The target is a protein from Candidatus Ryanbacteria annotated as containing an RNA polymerase alpha subunit C-terminal domain, and the sequence used may be just one domain of it. The site spans helices near both ends of the chain and adjoining loops, mixing hydrophobic and charged side chains.

Target sequence: MSYEKYILRLILEIPLSEFDGDMRMPTRLETSMRVANVHTLREIFTQYQNQAALLSATQVGKKTVRDFVAILMELEKRHGVRFDWLEHPKT

Starting nanobody (VHH): QVQLQESGGGLVQAGGSLRLSCAASGSSFRISIMGWYRQAPGKLRELVAAINLFGSTAYADSVKGRFTISRDNAKNTVYLQMNSLKAEDTAVYYCNARDTRRSGGAQYWGQGTQVTVSS

Backbone model:
Amino acid sequence: MSYEKYILRLILEIPLSEFDGDMRMPTRLETSMRVANVHTLREIFTQYQNQAALLSATQVGKKTVRDFVAILMELEKRHGVRFDWLEHPKT
Amino acid sequence: QVQLQESGGGLVQAGGSLRLSCAASGSSFRISIMGWYRQAPGKLRELVAAINLFGSTAYADSVKGRFTISRDNAKNTVYLQMNSLKAEDTAVYYCNARDTRRSGGAQYWGQGTQVTVSS
């Protein structure tokens, strides 16, 4: 399977606040990241190397991380991209 | 539902220039990513250039330095300035739009516009 690497780079630069509707980021995540001056997916992945690290952010609990992961998985499906930050099943 | 209307294709001599336009209509929301793909006969469709809401761009290596993508967010319109055209740029060029907000059919495609570069 060939992933859209160029599209991924553009998605990584979209501000978190621009994801909307059923793809809107969890409110607690947006609030926590705004306070930390983190505004894009690229910045989240740079500052928080995995899900456990993201759990350490202020106001971010297990539900917030689970909801965030679900949004990332949906972006993968819709756009043919793959986030290295997510753990994927072996094929 | 989003409809994409392309314009600007045609016949041009090698070394010449063309400007493609693609306007998105049928939506009150801003399109997250817009761009251009192309397909020559007997080849797979390939990305040419794409741009997000904030002006970050991506280009295929074969067009870097020759093509420039830009967008007008108020009009939901993307432009491709194609300079120093070569015979290998001959293809059908398709506008593409991606919406980060909608479930399912998150991508939209234009009907394509022919670009033919003659020597």

Residues are numbered sequentially along each chain, not by an antibody scheme. All structures, and every gain or loss in binding, are computed predictions that no measurement has confirmed. Each round alters the working design, the best nanobody so far.

At the start, binder Ile33 lies against target Ile7, Leu10, Ile11 and Ile14. In CDR3, Arg98 reaches target Glu4, Ile7 and His79, while framework Tyr37 and Leu47 meet the target's N-terminal end.

Round 1 tests Phe54Tyr in CDR2, which is predicted to be neutral. The ring stays against target Pro15, and the new hydroxyl allows a hydrogen bond to target Glu18. Binder Ile33 loses target Ile11 and Ile14, which may offset that bond. Phe54 stays.

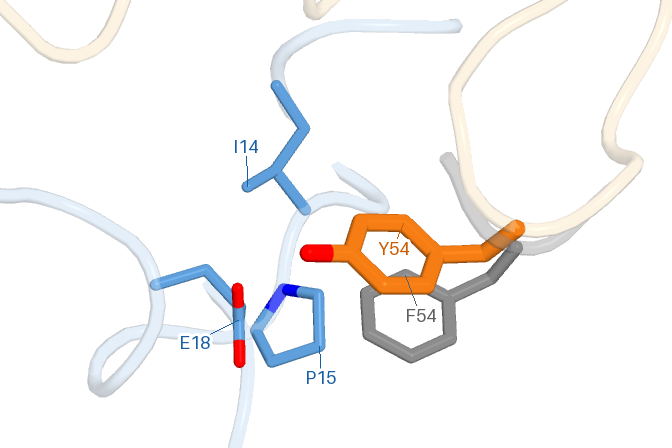
Phe54Tyr near target Ile14, Pro15 and Glu18, with the old side chain gray, the new one orange and target residues blue, as in all close-ups. Each close-up shows one of several predicted models, with close polar atoms joined by dashes; only those that persist from model to model count as bonds in the text.

Round 2 combines Asn52His in CDR2 with Arg98Pro in CDR3 and ranks far lower. Asn52 hydrogen-bonds to the backbone of target Leu10, and Arg98 forms a salt bridge to target Glu4 and hydrogen bonds to His79. Proline cannot supply these bonds, but the variant has no reliable modelled placement, and either swap could be responsible.

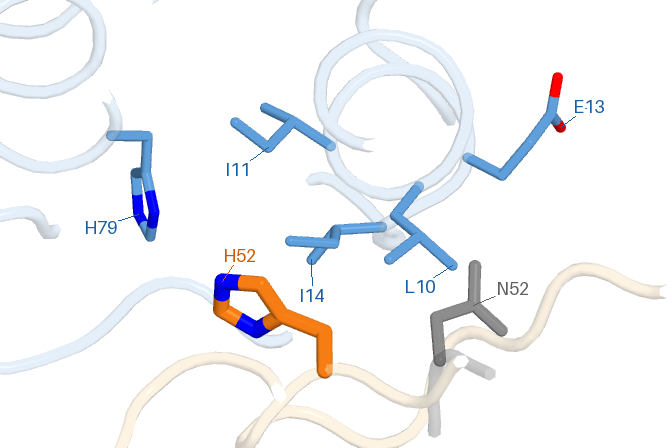
Asn52His with target Leu10, Ile11, Glu13, Ile14 and His79.

In round 3, Leu53Ile in CDR2 is predicted to be tolerated. Leucine only grazes target Glu18 and isoleucine finds no consistent partner, so little seems to depend on the branching here. Leu53 is retained.

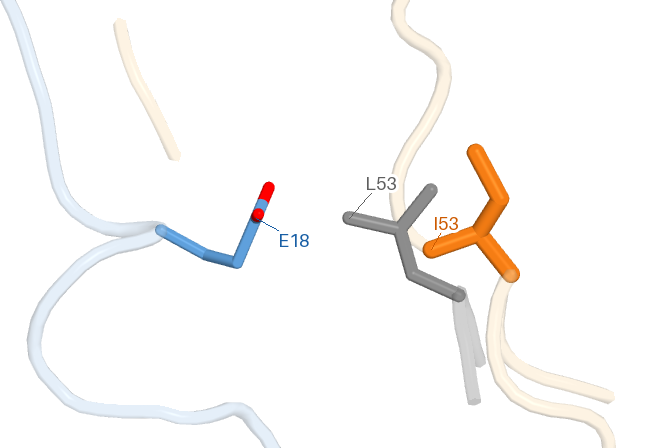
Leu53Ile beside target Glu18.

Round 4 pairs Ser32Arg and Ile33Val in CDR1 and comes out far behind in the prediction. Ser32 only brushes target Ile14, whereas Ile33 covers the hydrophobic patch. A bulky arginine might crowd the site, or the shorter valine might underfill it; the complex is too uncertain to tell.

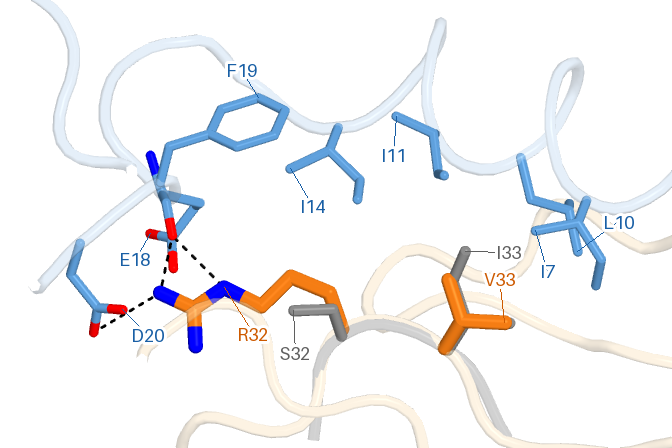
Ser32Arg and Ile33Val with target Ile7, Leu10, Ile11, Ile14, Glu18, Phe19 and Asp20.

Round 5 introduces Phe54Arg in CDR2 and Asp99Ser in CDR3, a pair predicted to be beneficial. Arg54 keeps the contact with target Pro15 but not Glu18. Ser99 makes a backbone hydrogen bond to target His79, which aspartate hardly reached. Binder Tyr37 and Leu47 gain target Tyr3, while Ile33 keeps only Leu10. A more positive binder may suit the nearby acidic residues, though neither swap can be credited alone. Both enter the working design.

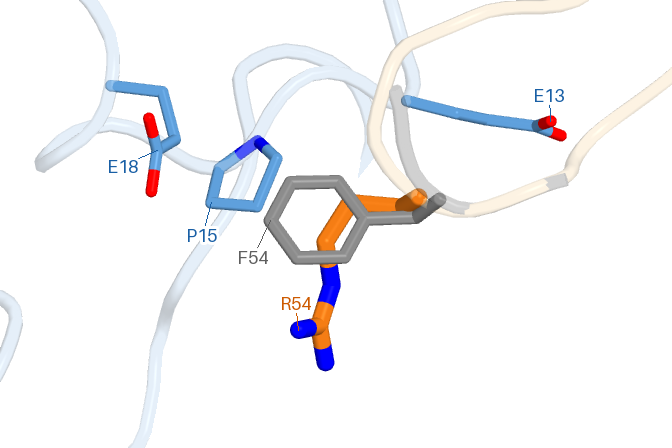
Phe54Arg near target Glu13, Pro15 and Glu18.

Arg30Phe in CDR1, in round 6, ranks about level. The salt bridge to target Glu18 gives way to a glancing contact, while binder Ile33 regains target Ile7 and Ile14. The bridge appears dispensable, but the working design keeps Arg30.

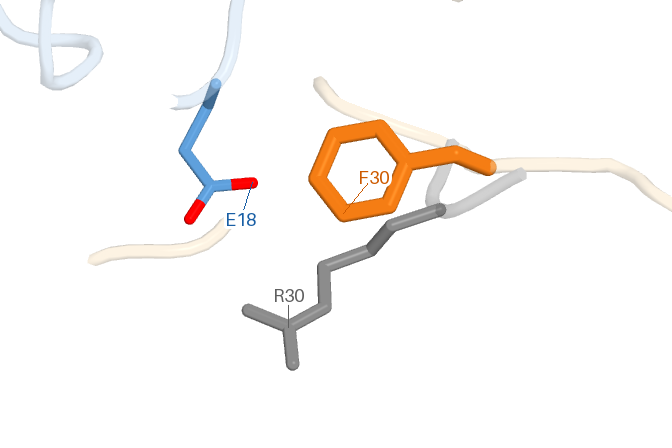
Arg30Phe beside target Glu18.

Round 7 brings Tyr59His in CDR2 and Ser99Leu in CDR3, together predicted to be neutral. Either ring at position 59 merely skims target Tyr6. Leu99 preserves the hydrogen bond to target His79, as a backbone bond needs no serine hydroxyl. Neither swap is adopted.

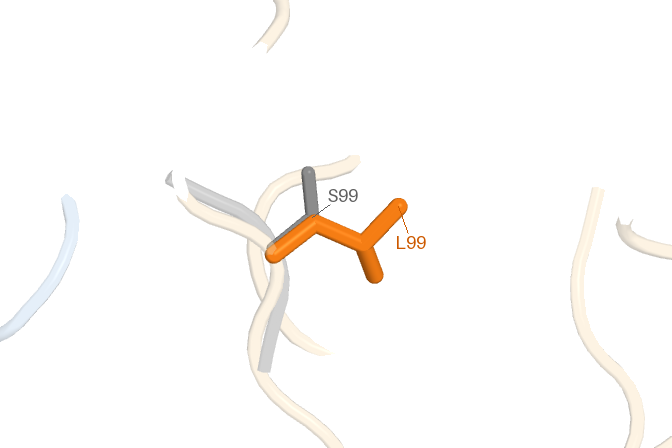
Ser99Leu, with no target residue close enough to draw.

In round 8, Arg98Asn and Ser103Asp in CDR3 are predicted to be severely damaging. Arg98 spans target Ile7 and His79, and Ser103 hydrogen-bonds to target Asp22 through both backbone and side chain. No dependable complex emerges. Asparagine may be too short, and aspartate may repel Asp22.

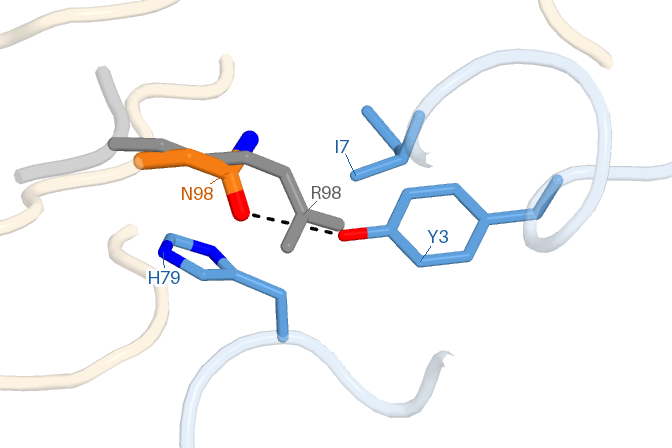
Arg98Asn with target Tyr3, Ile7 and His79.

Round 9 joins Ile33Val in CDR1 to Ser99Glu in CDR3 and ranks much lower. The variant cannot be placed with confidence, leaving the contact of Ile33 with target Leu10 and the bond of Ser99 to target His79 in doubt. Valine is shared with round 4, which casts suspicion on it, but the added acid could also be at fault.

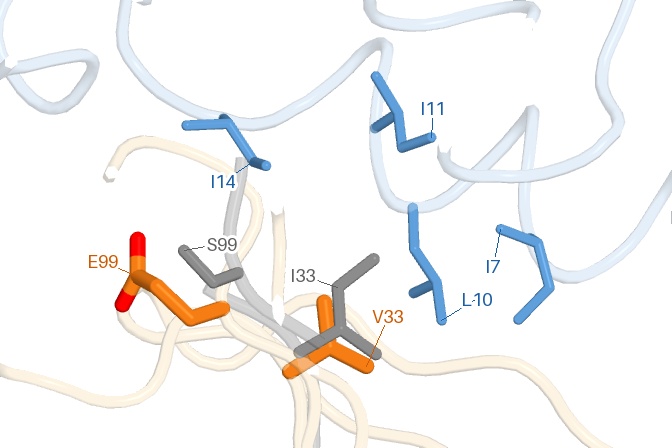
Ile33Val and Ser99Glu with target Ile7, Leu10, Ile11 and Ile14.

Round 10 makes the CDR3 swap Gly105Glu, which comes out ahead in the prediction. Like glycine, glutamate only grazes target Arg78, so its own contacts do not explain the gain. Elsewhere, binder Arg30 gains the backbone of target Ser17 and a contact with Asp20, and binder Ser56 meets target Glu13. Replacing a flexible glycine may steady the loop. Glu105 is carried forward.

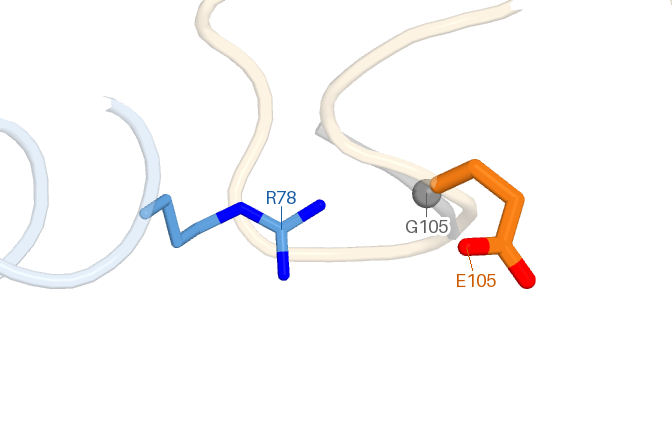
Gly105Glu beside target Arg78.

Ala50Lys in CDR2 and Thr100Leu in CDR3, in round 11, are predicted to be strongly deleterious. Ala50 sits at the edge of target Leu10, and Thr100 rests against target Phe19 and Leu75. Both replacements are larger, and lysine brings charge toward a hydrophobic surface. Without a trustworthy complex, their effects cannot be separated.

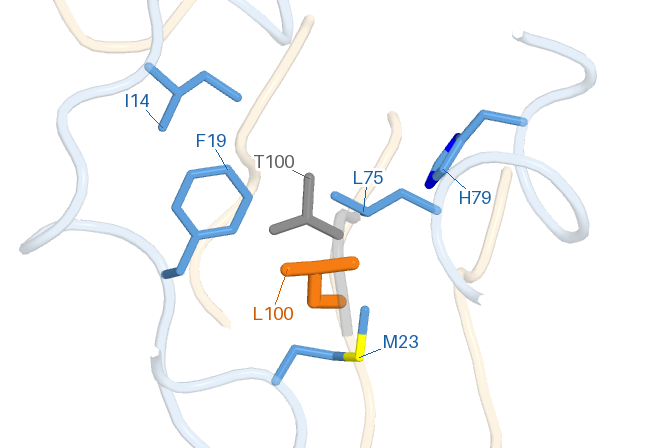
Thr100Leu laid onto the earlier design's pose, with target Ile14, Phe19, Met23, Leu75 and His79.

For round 12, Thr57Gln in CDR2 is predicted to be tolerated. Both residues hydrogen-bond to target Arg9 through their backbone, which probably makes the side chain unimportant. Thr57 remains.

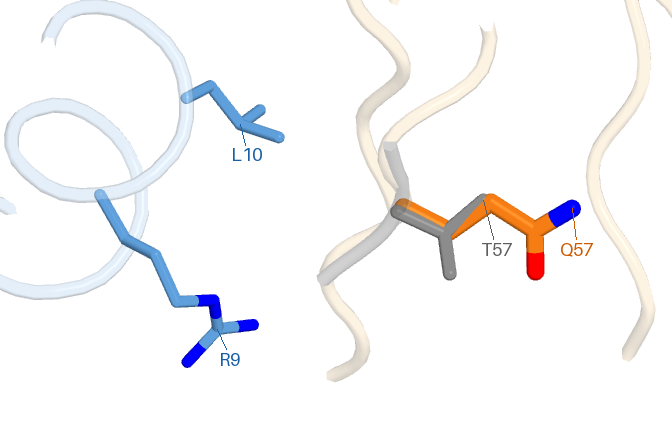
Thr57Gln near target Arg9 and Leu10.

Round 13 combines Ser32Gly in CDR1 with Ser103Leu in CDR3 and falls far behind in the prediction. Position 32 still just brushes target Ile14. Leu103 touches target Asp22 but loses serine's hydrogen bonds, and binder Arg30 loses its bonds to the backbone of target Ser17 and Glu18. A nonpolar group against a carboxylate is a plausible cause, although glycine could also loosen CDR1.

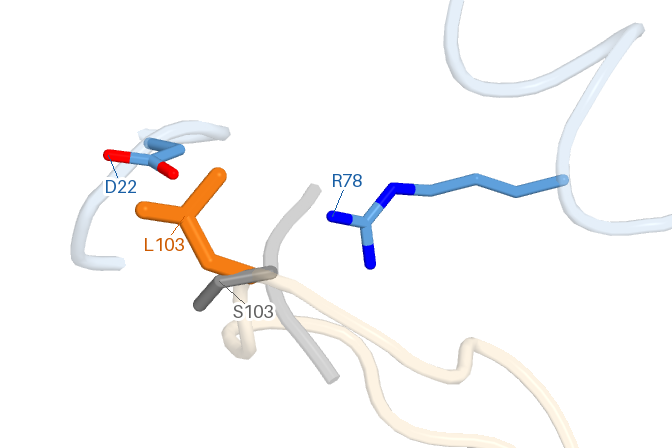
Ser103Leu with target Asp22 and Arg78.

In round 14, Thr100Ala and Ser103Asn in CDR3 rank far lower. Alanine gives up target Phe19 and Leu75 and only skims Asp20 and Met23. Asparagine, though polar, does not reproduce the hydrogen bonds to target Asp22. Either loss could matter, and a new salt bridge from binder Arg54 to target Glu18 does not make up for them.

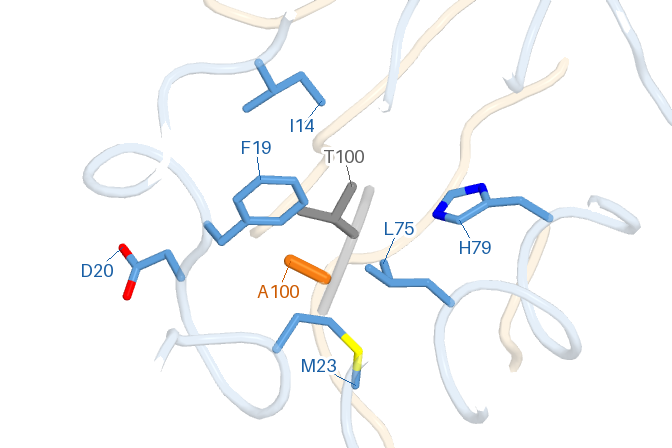
Thr100Ala with target Ile14, Phe19, Asp20, Met23, Leu75 and His79.

Round 15 tests Arg98Tyr alone, and it is predicted to be severely damaging. Arginine lies along target Ile7 and hydrogen-bonds to His79, whereas tyrosine yields no credible placement. With rounds 2 and 8, this suggests that the position needs a long, flexible chain ending in hydrogen-bond donors.

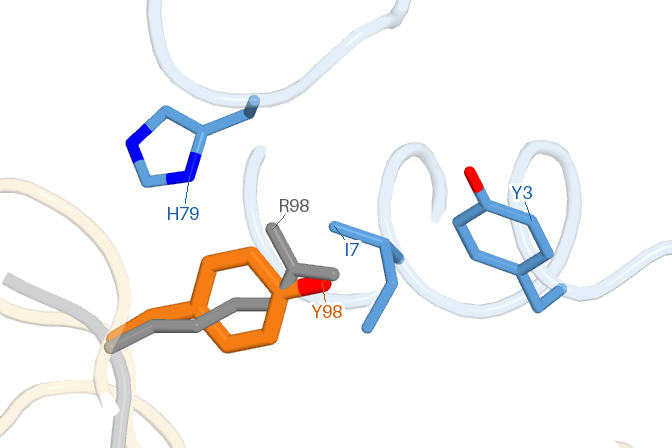
Arg98Tyr with target Tyr3, Ile7 and His79.

Ser99Arg, in round 16, is predicted to be deleterious. The backbone bond to target His79 survives, so local contacts do not account for the drop. Binder Arg30 loses its hold on target Ser17, Glu18 and Asp20, perhaps because another positive charge in the arginine-rich CDR3 shifts the fit. Ser99 stays.

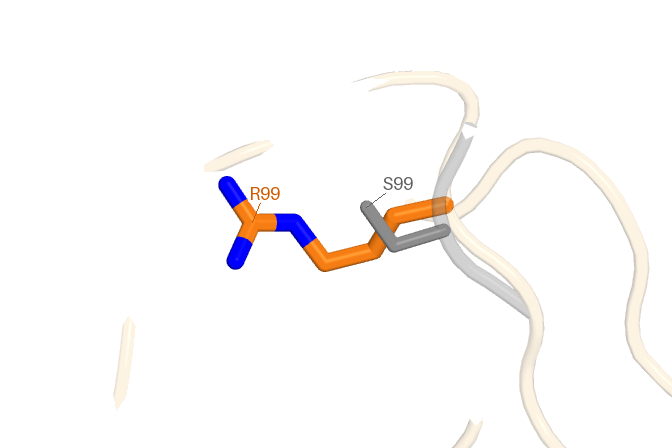
Ser99Arg, with no target residue near enough to show.

Round 17 pairs Ala58Glu in CDR2 with Thr100Leu in CDR3 and is predicted to be advantageous. Glu58 retains target Tyr6 and Leu10 and adds a salt bridge to Arg9. Leu100 keeps target Phe19 and Leu75 and extends to Ile11 and His79, apparently filling the hydrophobic hollow better than threonine. Either or both may contribute, and both join the working design. Since leucine is accommodated here, Lys50 becomes the likelier culprit in round 11.

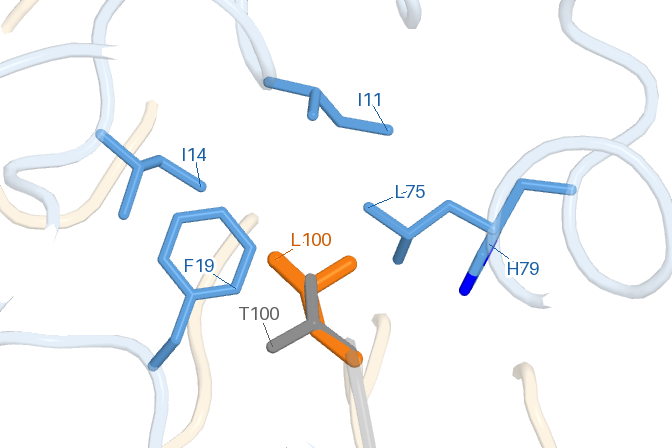
Thr100Leu with target Ile11, Ile14, Phe19, Leu75 and His79.

In round 18, Glu105Gln is predicted to be neutral. The contact with target Arg78 stays marginal, and the indifference to charge argues against electrostatic attraction as the source of the gain in round 10. Glu105 is kept.

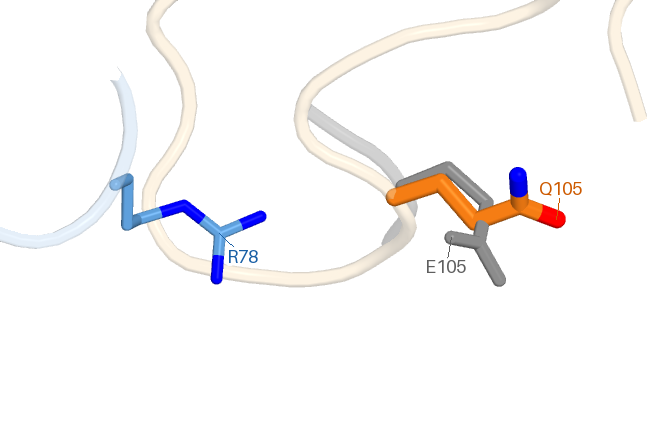
Glu105Gln beside target Arg78.

Round 19 tries Gly104Glu in CDR3, which ranks about the same. The backbone hydrogen bond to target Arg78 persists, and the carboxylate adds no salt bridge. Gly104 is retained.

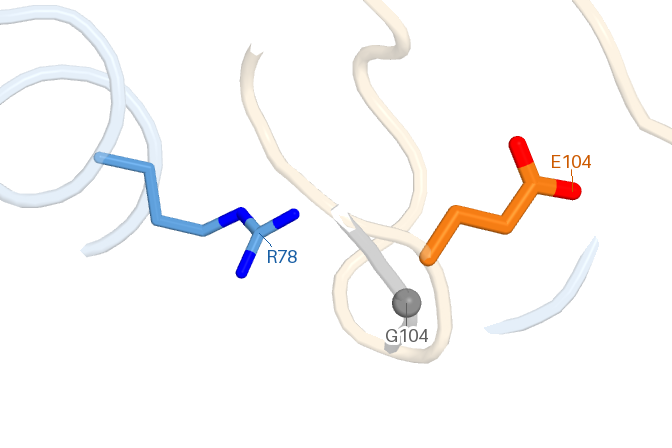
Gly104Glu beside target Arg78.

The best design overall is that of round 17, carrying Phe54Arg, Ala58Glu, Asp99Ser, Thr100Leu and Gly105Glu. It ranks far higher than the start, and its interface is predicted with confidence.

Final nanobody: QVQLQESGGGLVQAGGSLRLSCAASGSSFRISIMGWYRQAPGKLRELVAAINLRGSTEYADSVKGRFTISRDNAKNTVYLQMNSLKAEDTAVYYCNARSLRRSGEAQYWGQGTQVTVSS

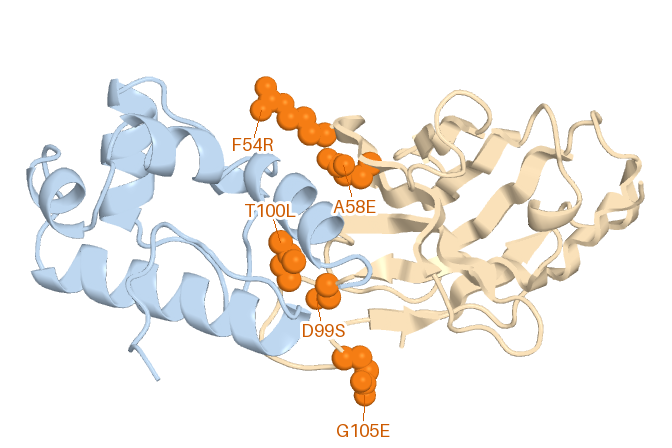
The whole final complex, with the target pale blue, the binder pale orange and side chains that differ from the start as orange spheres.

The predictions favor a binder that covers the target's hydrophobic center and matches the polar groups around it. In CDR3, they favor Arg98 against target Ile7 and His79, leucine at 100 among target Ile11, Phe19 and Leu75, and a small hydroxyl at 103 for target Asp22. Binder Arg101 and Arg102 engage the target's acidic Asp20–Asp22 loop, although neither is varied. The favored design also has Ile33 and Asn52 over target Leu10 and Ile14, Arg54 against target Pro15, and glutamate at 58 for target Arg9. Glutamate or glutamine suits position 105, serine or leucine suits 99, and positions 30, 53, 57, 59 and 104 accept the alternatives tried.

The clearest changes to avoid are replacing Arg98 and placing arginine at 99. On the weaker evidence of paired swaps, the predictions also disfavor shortening Ile33, shrinking residue 100, putting lysine at 50 and replacing Ser103.